Side-chain replacements in a minibinder against a TonB C-terminal domain

The target is a TonB C-terminal domain-containing protein from an unclassified Arsenophonus.

Target sequence: MQGGALNNDTSQIKVGEHKEGERYYSLLKQEIERHKMYPRQARKQRHRGRVLLQFNINADGSLYDAKIIRSSGFNTLDKAALMAIIKSRSIGPKPIHISSTMSTELEFKLDRN

Starting binder sequence: SELWEEFTQYMAALKRSYMNRPPGEGLDKPMEAVSKLFDEFIDDDEDPTEEKLKKLAEKAEKIFDKEYEKLRKKEEKQ

Backbone model:
């Protein structure tokens, strides 16, 4: 509690903004994951992998300009990952202090037996 | 690829054109209706062509228009 009451106030504001940004990204990731679908043909052919996506977030929280940064190596998985972004709804207005650009990785894994 | 980027931008613009409607039922029914269309497209093993993506976008837009007109008429009668 010694010193820096103004510094403490400033630090509390920046910590609050950081936590809000992390919560927003976490909720947005959950929304995208909710729409991730393992394609039937990919599962039958036992295709698996990770797709690294990048997209932009409008002020109203809607998503746009989705692109693949790193392919899984399988077109069907890459299509499914992009469609998860397209299906996602806004989870609320984007906080003004976070970037309008987000990267996320979607993984397509297979169950054993 | 440039084809996928163009398609996702078009779909984002389409979705935003309907977001000016009341929350709740605005995009839920249209997106539910196109989700099945998208799932069948995902199962296609071939790479998409420009023509395939254009047709997919046109089908999605028609579904959005139809489902949103249902919501509008329902809201007017309440």
């Amino acid at each position: 509690m010694q010193g820096g009451a103004l510094n403490n106030d400033t630090s509390q504001i920046k910590v609050g903004e950081h936590k809000e940004g992390e919560r927003y990204y976490s909720l947005l990731k959950q929304e995208i994951e909710r729409h991730k679908m393992y394609p039937r043909q990919a599962r039958k052919q036992r295709h698996r992998g990770r797709v690294l996506l990048q997209f932009n977030i409008n002020a109203d929280g809607s998503l746009y300009d989705a692109k693949i940064i790193r392919s899984s190596g399988f077109n069907t998985l890459d299509k499914a990952a992009l469609m998860a972004i397209i299906k996602s709804r806004s989870i609320g207005p984007k906080p003004i202090h976070i970037s309008s650009t987000m990267s996320t990785e979607l993984e397509f894994k297979l169950d054993r037996n | 690829s440039e084809l996928w980027e163009e398609f996702t931008q078009y779909m984002a613009a389409l979705k935003r054109s309907y977001m000016n409607r009341p929350p709740g039922e605005g995009l839920d029914k249209p997106m539910e209706a196109v989700s099945k269309l998208f799932d069948e497209f995902i199962d296609d093993d071939e790479d998409p062509t420009e023509e395939k993506l254009k047709k997919l976008a046109e089908k999605a837009e028609k579904i959005f228009d139809k489902e949103y007109e249902k919501l509008r008429k329902k809201e007017e009668k309440q």

All structures here were computed models, and the binding outcomes drawn from them were predictions, not measurements.

The first variant combined binder Phe7 to Tyr with Gln9 to Lys and was predicted to be very harmful. In the starting design, both sat on the first helix, where Phe7 rested against target Met83 and Ile86 and Gln9 hydrogen-bonded to target Asp65. The variant gave no reliable bound arrangement. A hydroxyl may have suited that nonpolar patch poorly, but neither replacement could be blamed individually.

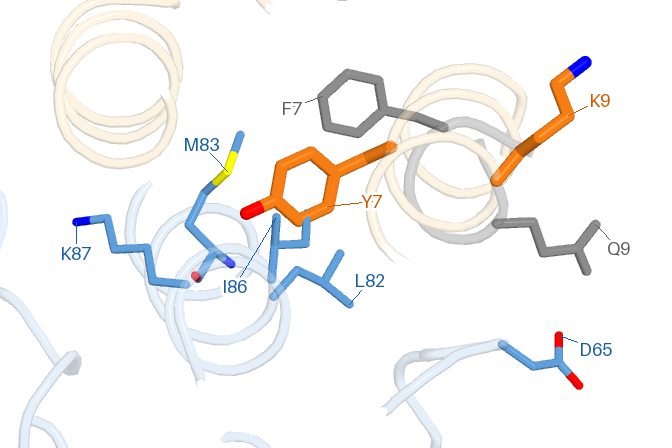
Phe7 to Tyr and Gln9 to Lys overlaid on the earlier pose near target Asp65, Met83 and Ile86, with old side chains gray, new ones orange and target residues blue. These views use one predicted model apiece and draw its polar contacts as dashes; the text follows the consensus of the predictions, so the two can differ.

Gln9 to Asn, on its own, underperformed the starting design in silico. The shorter amide hydrogen-bonded to the backbone of target Asp65 and Ala66, while binder Thr8 lost its bond to Ala66. Glutamine's extra reach may have let the helix sit more comfortably.

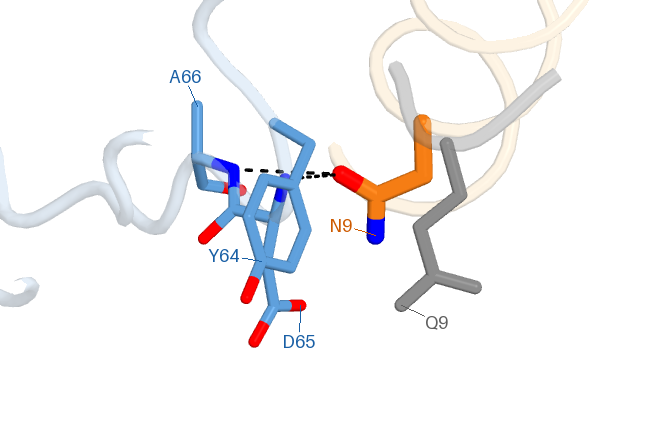
Gln9 to Asn beside target Tyr64, Asp65 and Ala66.

Arg16 to Thr together with Phe38 to Arg underperformed badly in silico. Arg16, on the first helix, had touched target Asn58, formed a salt bridge with Asp60 and hydrogen-bonded to Ser62. Phe38, on the second helix, had covered target Met83, Ile86 and Lys87. With both changed, the binder could not be placed with confidence, and either loss might have been responsible.

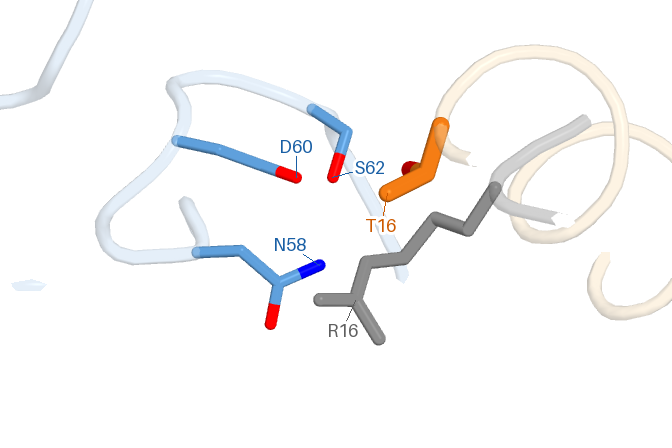
Arg16 to Thr overlaid on the earlier pose, with target Asn58, Asp60 and Ser62.

Phe38 to Ile was predicted to be harmful. Isoleucine reached only target Met83, and binder Phe7 also lost its hold on Met83 and Ile86. The two binder rings seemed to share one hydrophobic patch, which this smaller, beta-branched residue may have disturbed.

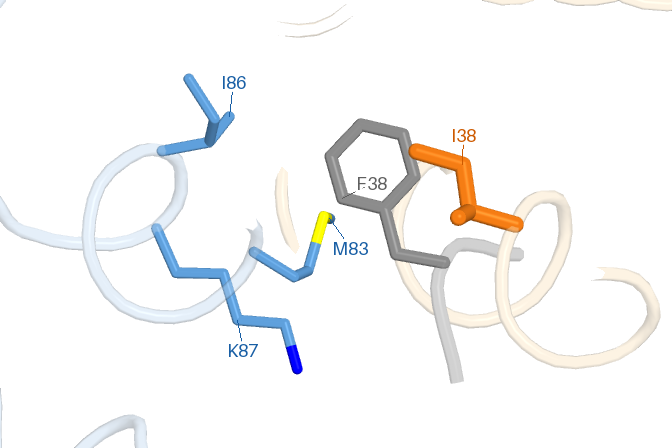
Phe38 to Ile facing target Met83, Ile86 and Lys87.

Lys15 to Leu, in the first helix, was harmless in the predictions, with no real change either way. Lysine had hydrogen-bonded to the backbone of target Ile86 and Ser88, whereas leucine found no lasting partner. Binder Ser35 gained a bond to target Lys87, and Phe7 and Thr8 lost some contacts. Lysine's bonds were apparently dispensable, and the starting design remained the working design.

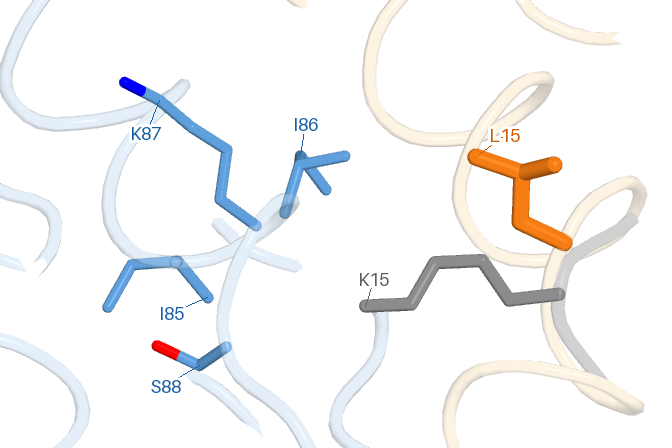
Lys15 to Leu near target Ile85, Ile86, Lys87 and Ser88.

Pairing Phe38 to Ser with Asp47 to Thr was predicted to be severely harmful. No dependable complex emerged. Serine offered little to cover the surface around target Met83, and the loop residue Asp47 had been hydrogen-bonded to target Asn75, so there were two possible causes.

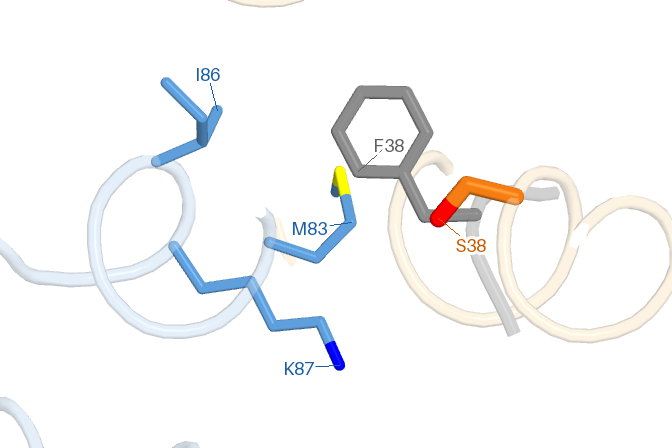
Phe38 to Ser with target Met83, Ile86 and Lys87.

Phe38 to Glu also underperformed by a wide margin in silico. This single replacement was enough to leave the binding arrangement uncertain. Although target Lys87 offered a positive charge nearby, a carboxylate was probably a poor substitute for a ring lying against Met83 and Ile86.

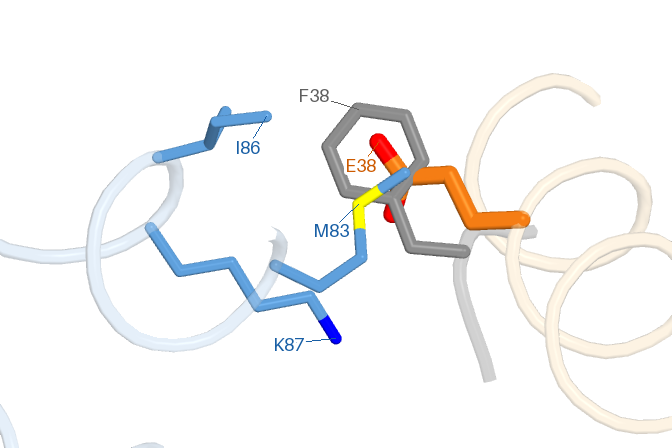
Phe38 to Glu with target Met83, Ile86 and Lys87.

Two loop replacements, Met19 to Phe and Glu46 to Gln, were together predicted to be harmful. Methionine had touched target Ser62, but the ring made no consistent contact, and binder Arg16 lost target Asn58. Position 46 stayed at the fringe, near target Lys79. Gains elsewhere, including a salt bridge from binder Glu5 to target Lys67, evidently did not compensate.

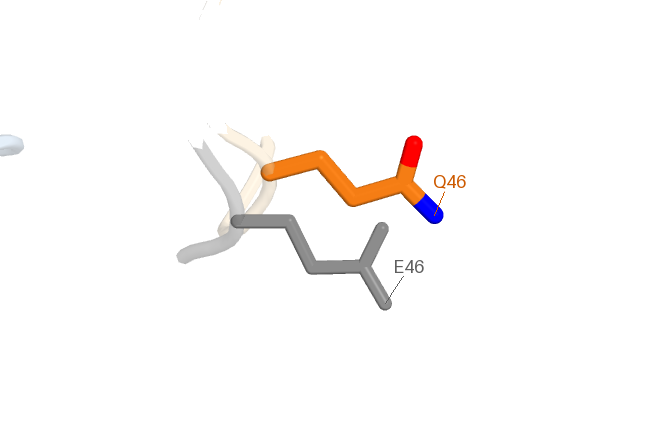
Glu46 to Gln, with no target residue close enough to be drawn.

With Phe38 to Leu, the variant performed about as well in silico as the working design and was not kept. Like isoleucine, leucine touched only target Met83, but this time binder Phe7 kept its contacts, and binder Thr8 and Ser35 picked up target Leu82 and Lys87, respectively. An aromatic ring therefore seemed optional, provided the substitute was hydrophobic and suitably shaped.

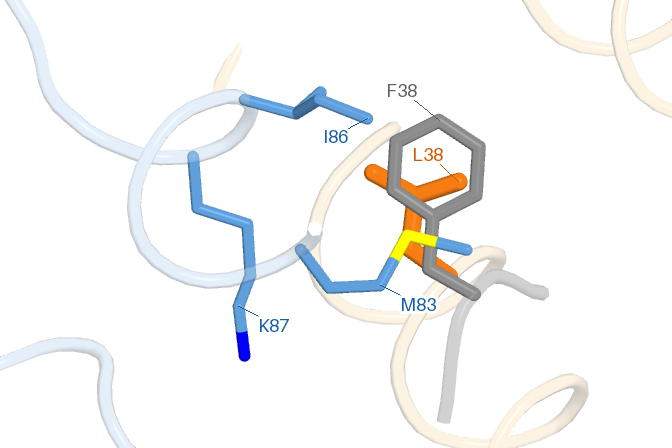
Phe38 to Leu facing target Met83, Ile86 and Lys87.

Ala12 to Leu with Ser35 to Ile was predicted to be helpful, and this variant became the working design. On the first helix, alanine had touched only target Tyr64, while leucine also reached Leu63 and Ile85. On the second, serine had merely grazed target Lys87, and isoleucine settled against it. Binder Glu5 also gained a bond to the backbone of target Ile68. Both replacements plausibly buried more nonpolar surface, though their shares could not be separated. Binder Thr8 lost its bond to target Ala66 here too, so that loss was a weak explanation for the earlier setbacks.

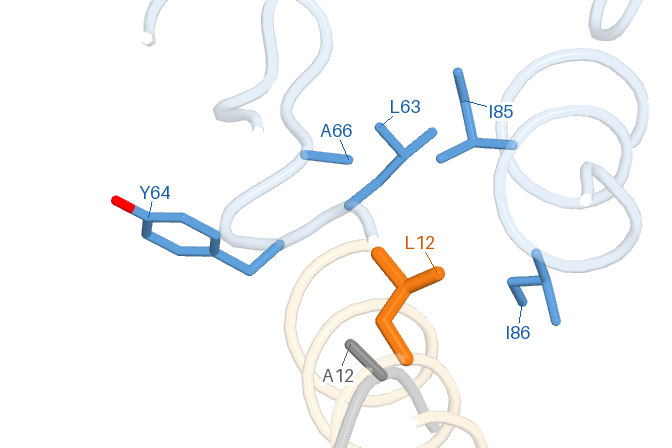
Ala12 to Leu among target Leu63, Tyr64, Ala66, Ile85 and Ile86.

Asp43 to Glu plus Glu46 to Gln came out harmless in the predictions, with no advantage that warranted keeping them. At the end of the second helix, Glu43 retained the hydrogen bond to the backbone of target Arg40 and touched Pro39, but lacked aspartate's salt bridge to Arg40. Gln46 met target Thr76 and bonded to Lys79 through its own backbone. The gains and losses may have cancelled.

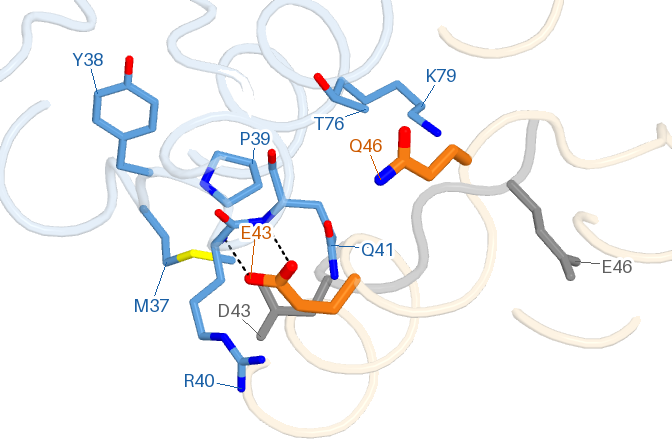
Asp43 to Glu and Glu46 to Gln near target Pro39, Arg40, Thr76 and Lys79.

Gln9 to Ser underperformed the working design in silico. Glutamine had only brushed target Asp65 in that design, and serine made similarly faint contact with Asp65 and Ala66. Farther off, binder Met31 lost target Lys87 and binder Asp39 lost target Met37. The local contacts did not explain the decline, though it matched the earlier result with a shorter side chain here.

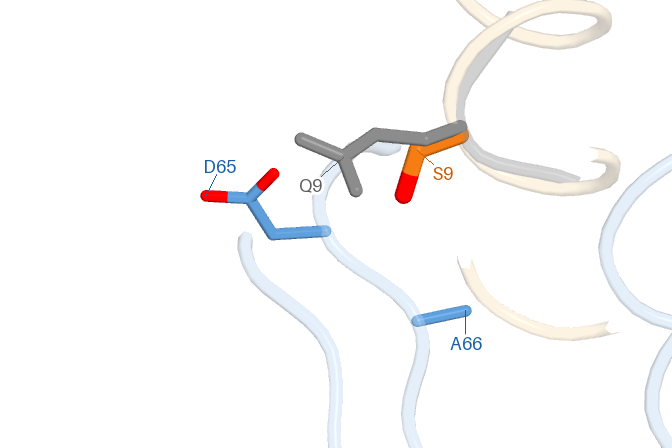
Gln9 to Ser beside target Asp65 and Ala66.

Phe7 to Gln combined with Arg16 to Glu was predicted to be highly harmful. No trustworthy placement of the binder was found. One replacement put a polar group where a ring had met target Met83 and Ile86, and the other turned the salt-bridge partner of target Asp60 into a like charge. Either could have contributed.

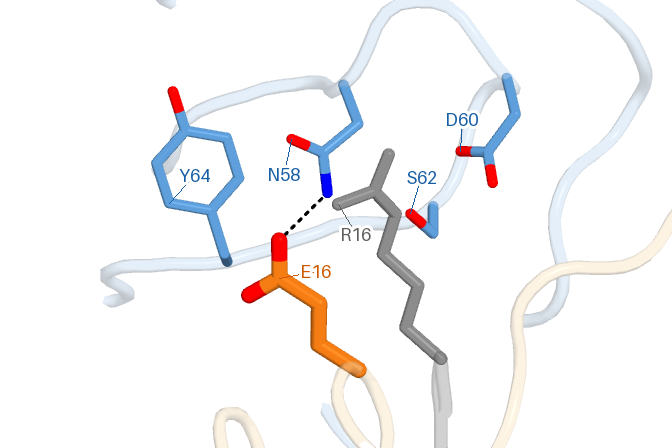
Arg16 to Glu with target Asn58, Asp60, Ser62 and Tyr64.

Lys15 to Arg was harmful according to the predictions. Arginine kept the bonds to the backbone of target Ile86 and Ser88 and added one to Lys87, but it also lay against target Arg89, and binder Met31 lost its contact with Lys87. Repulsion between the two arginines may have outweighed the extra bond, which would fit with neutral leucine being tolerated.

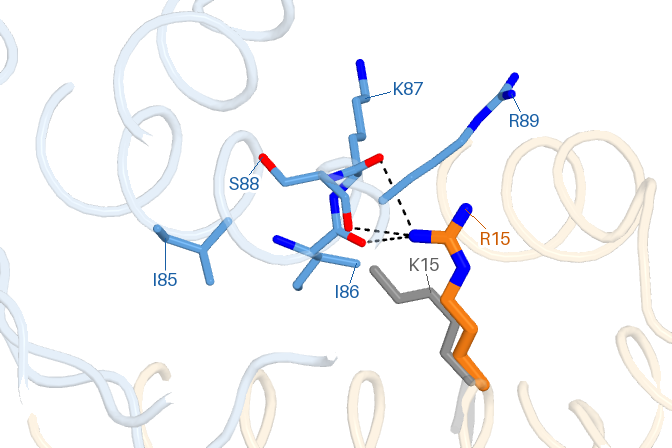
Lys15 to Arg near target Ile86, Lys87, Ser88 and Arg89.

Trp4 to Leu outperformed the working design in silico and was carried forward. Near the start of the first helix, tryptophan had leaned on target Lys79 and Met83, while leucine touched only Lys79. However, binder Phe41 gained contact with Lys79, including a hydrogen bond from its own backbone, and Phe38 gained contact with target Lys87. Binder Phe7 lost target Met83, and binder Asp28 lost its salt bridge to target Arg89. Removing the bulky indole may have allowed the second helix to seat better.

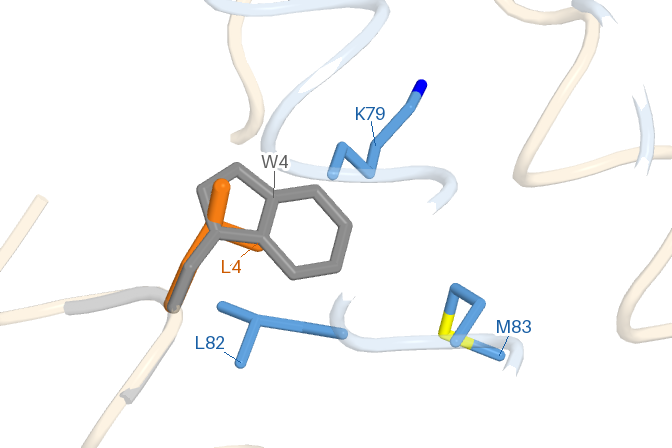
Trp4 to Leu next to target Lys79, Leu82 and Met83.

Gln9 to Asn together with Arg16 to Asn underperformed the updated working design in silico. Asn9 again bonded to the backbone of target Asp65 and Ala66. Asn16 bonded to the backbone of target Leu63 but gave up arginine's contacts with Asn58, Asp60 and Ser62. Because Asn9 had already been unfavorable alone, the cost of losing arginine remained unclear.

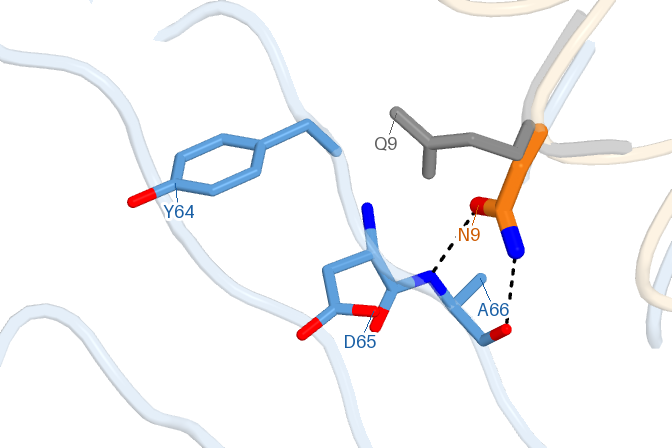
Gln9 to Asn with target Tyr64, Asp65 and Ala66.

Asp28 to Ala, in the second helix, was predicted to be harmless and left the outcome essentially unchanged. Aspartate was by then only skimming target Arg89, and alanine did the same, so there was probably little to lose. The replacement was not kept.

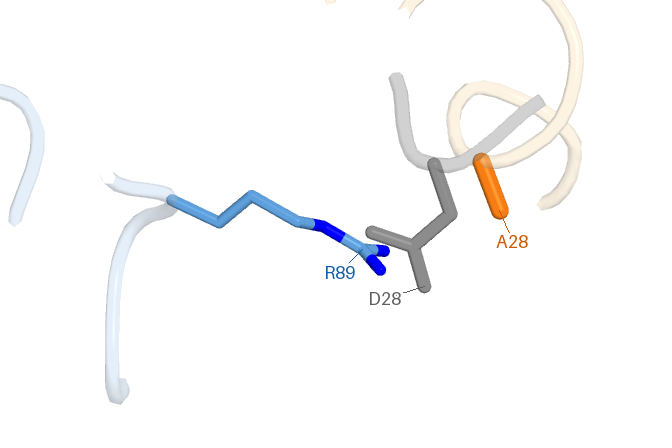
Asp28 to Ala near target Arg89.

The best design overall carried Trp4 to Leu, Ala12 to Leu and Ser35 to Ile. It far outperformed the starting design in silico, and its interface was modeled with confidence.

Final binder sequence: SELLEEFTQYMLALKRSYMNRPPGEGLDKPMEAVIKLFDEFIDDDEDPTEEKLKKLAEKAEKIFDKEYEKLRKKEEKQ

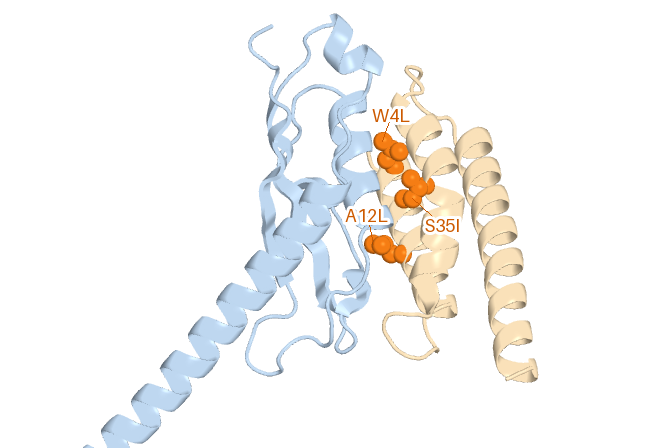
The whole final complex, with the target pale blue, the binder pale orange and the side chains that differ from the start as orange spheres.

Taken together, the predictions favored hydrophobic coverage of the target helix bearing Lys79, Met83, Ile86 and Lys87, supplied by binder Phe7, Met11, Phe38, Phe41 and Ile42. Position 38 was the clearest case: Phe or Leu suited it, Ile less so, and Glu very poorly. The predictions also favored Leu over Trp at position 4 and, as a pair, Leu12 against target Leu63, Tyr64 and Ile85 with Ile35 against target Lys87.

Around that core, the models preferred Gln9 near target Asp65 to the shorter Asn or Ser. Binder Arg16 paired with target Asp60, and every variant lacking Arg16 or Phe7 underperformed, although neither was changed alone. Binder Asp39 and Asp43 formed salt bridges with target Lys87 and Arg40, but the first went untested, and the second was lost without net cost in a double replacement. Position 28 tolerated Ala, and position 15 accepted Lys or Leu. The predictions argued against a carboxylate on the hydrophobic patch, an arginine beside target Arg89, and assuming that an extra hydrogen bond would make a better design.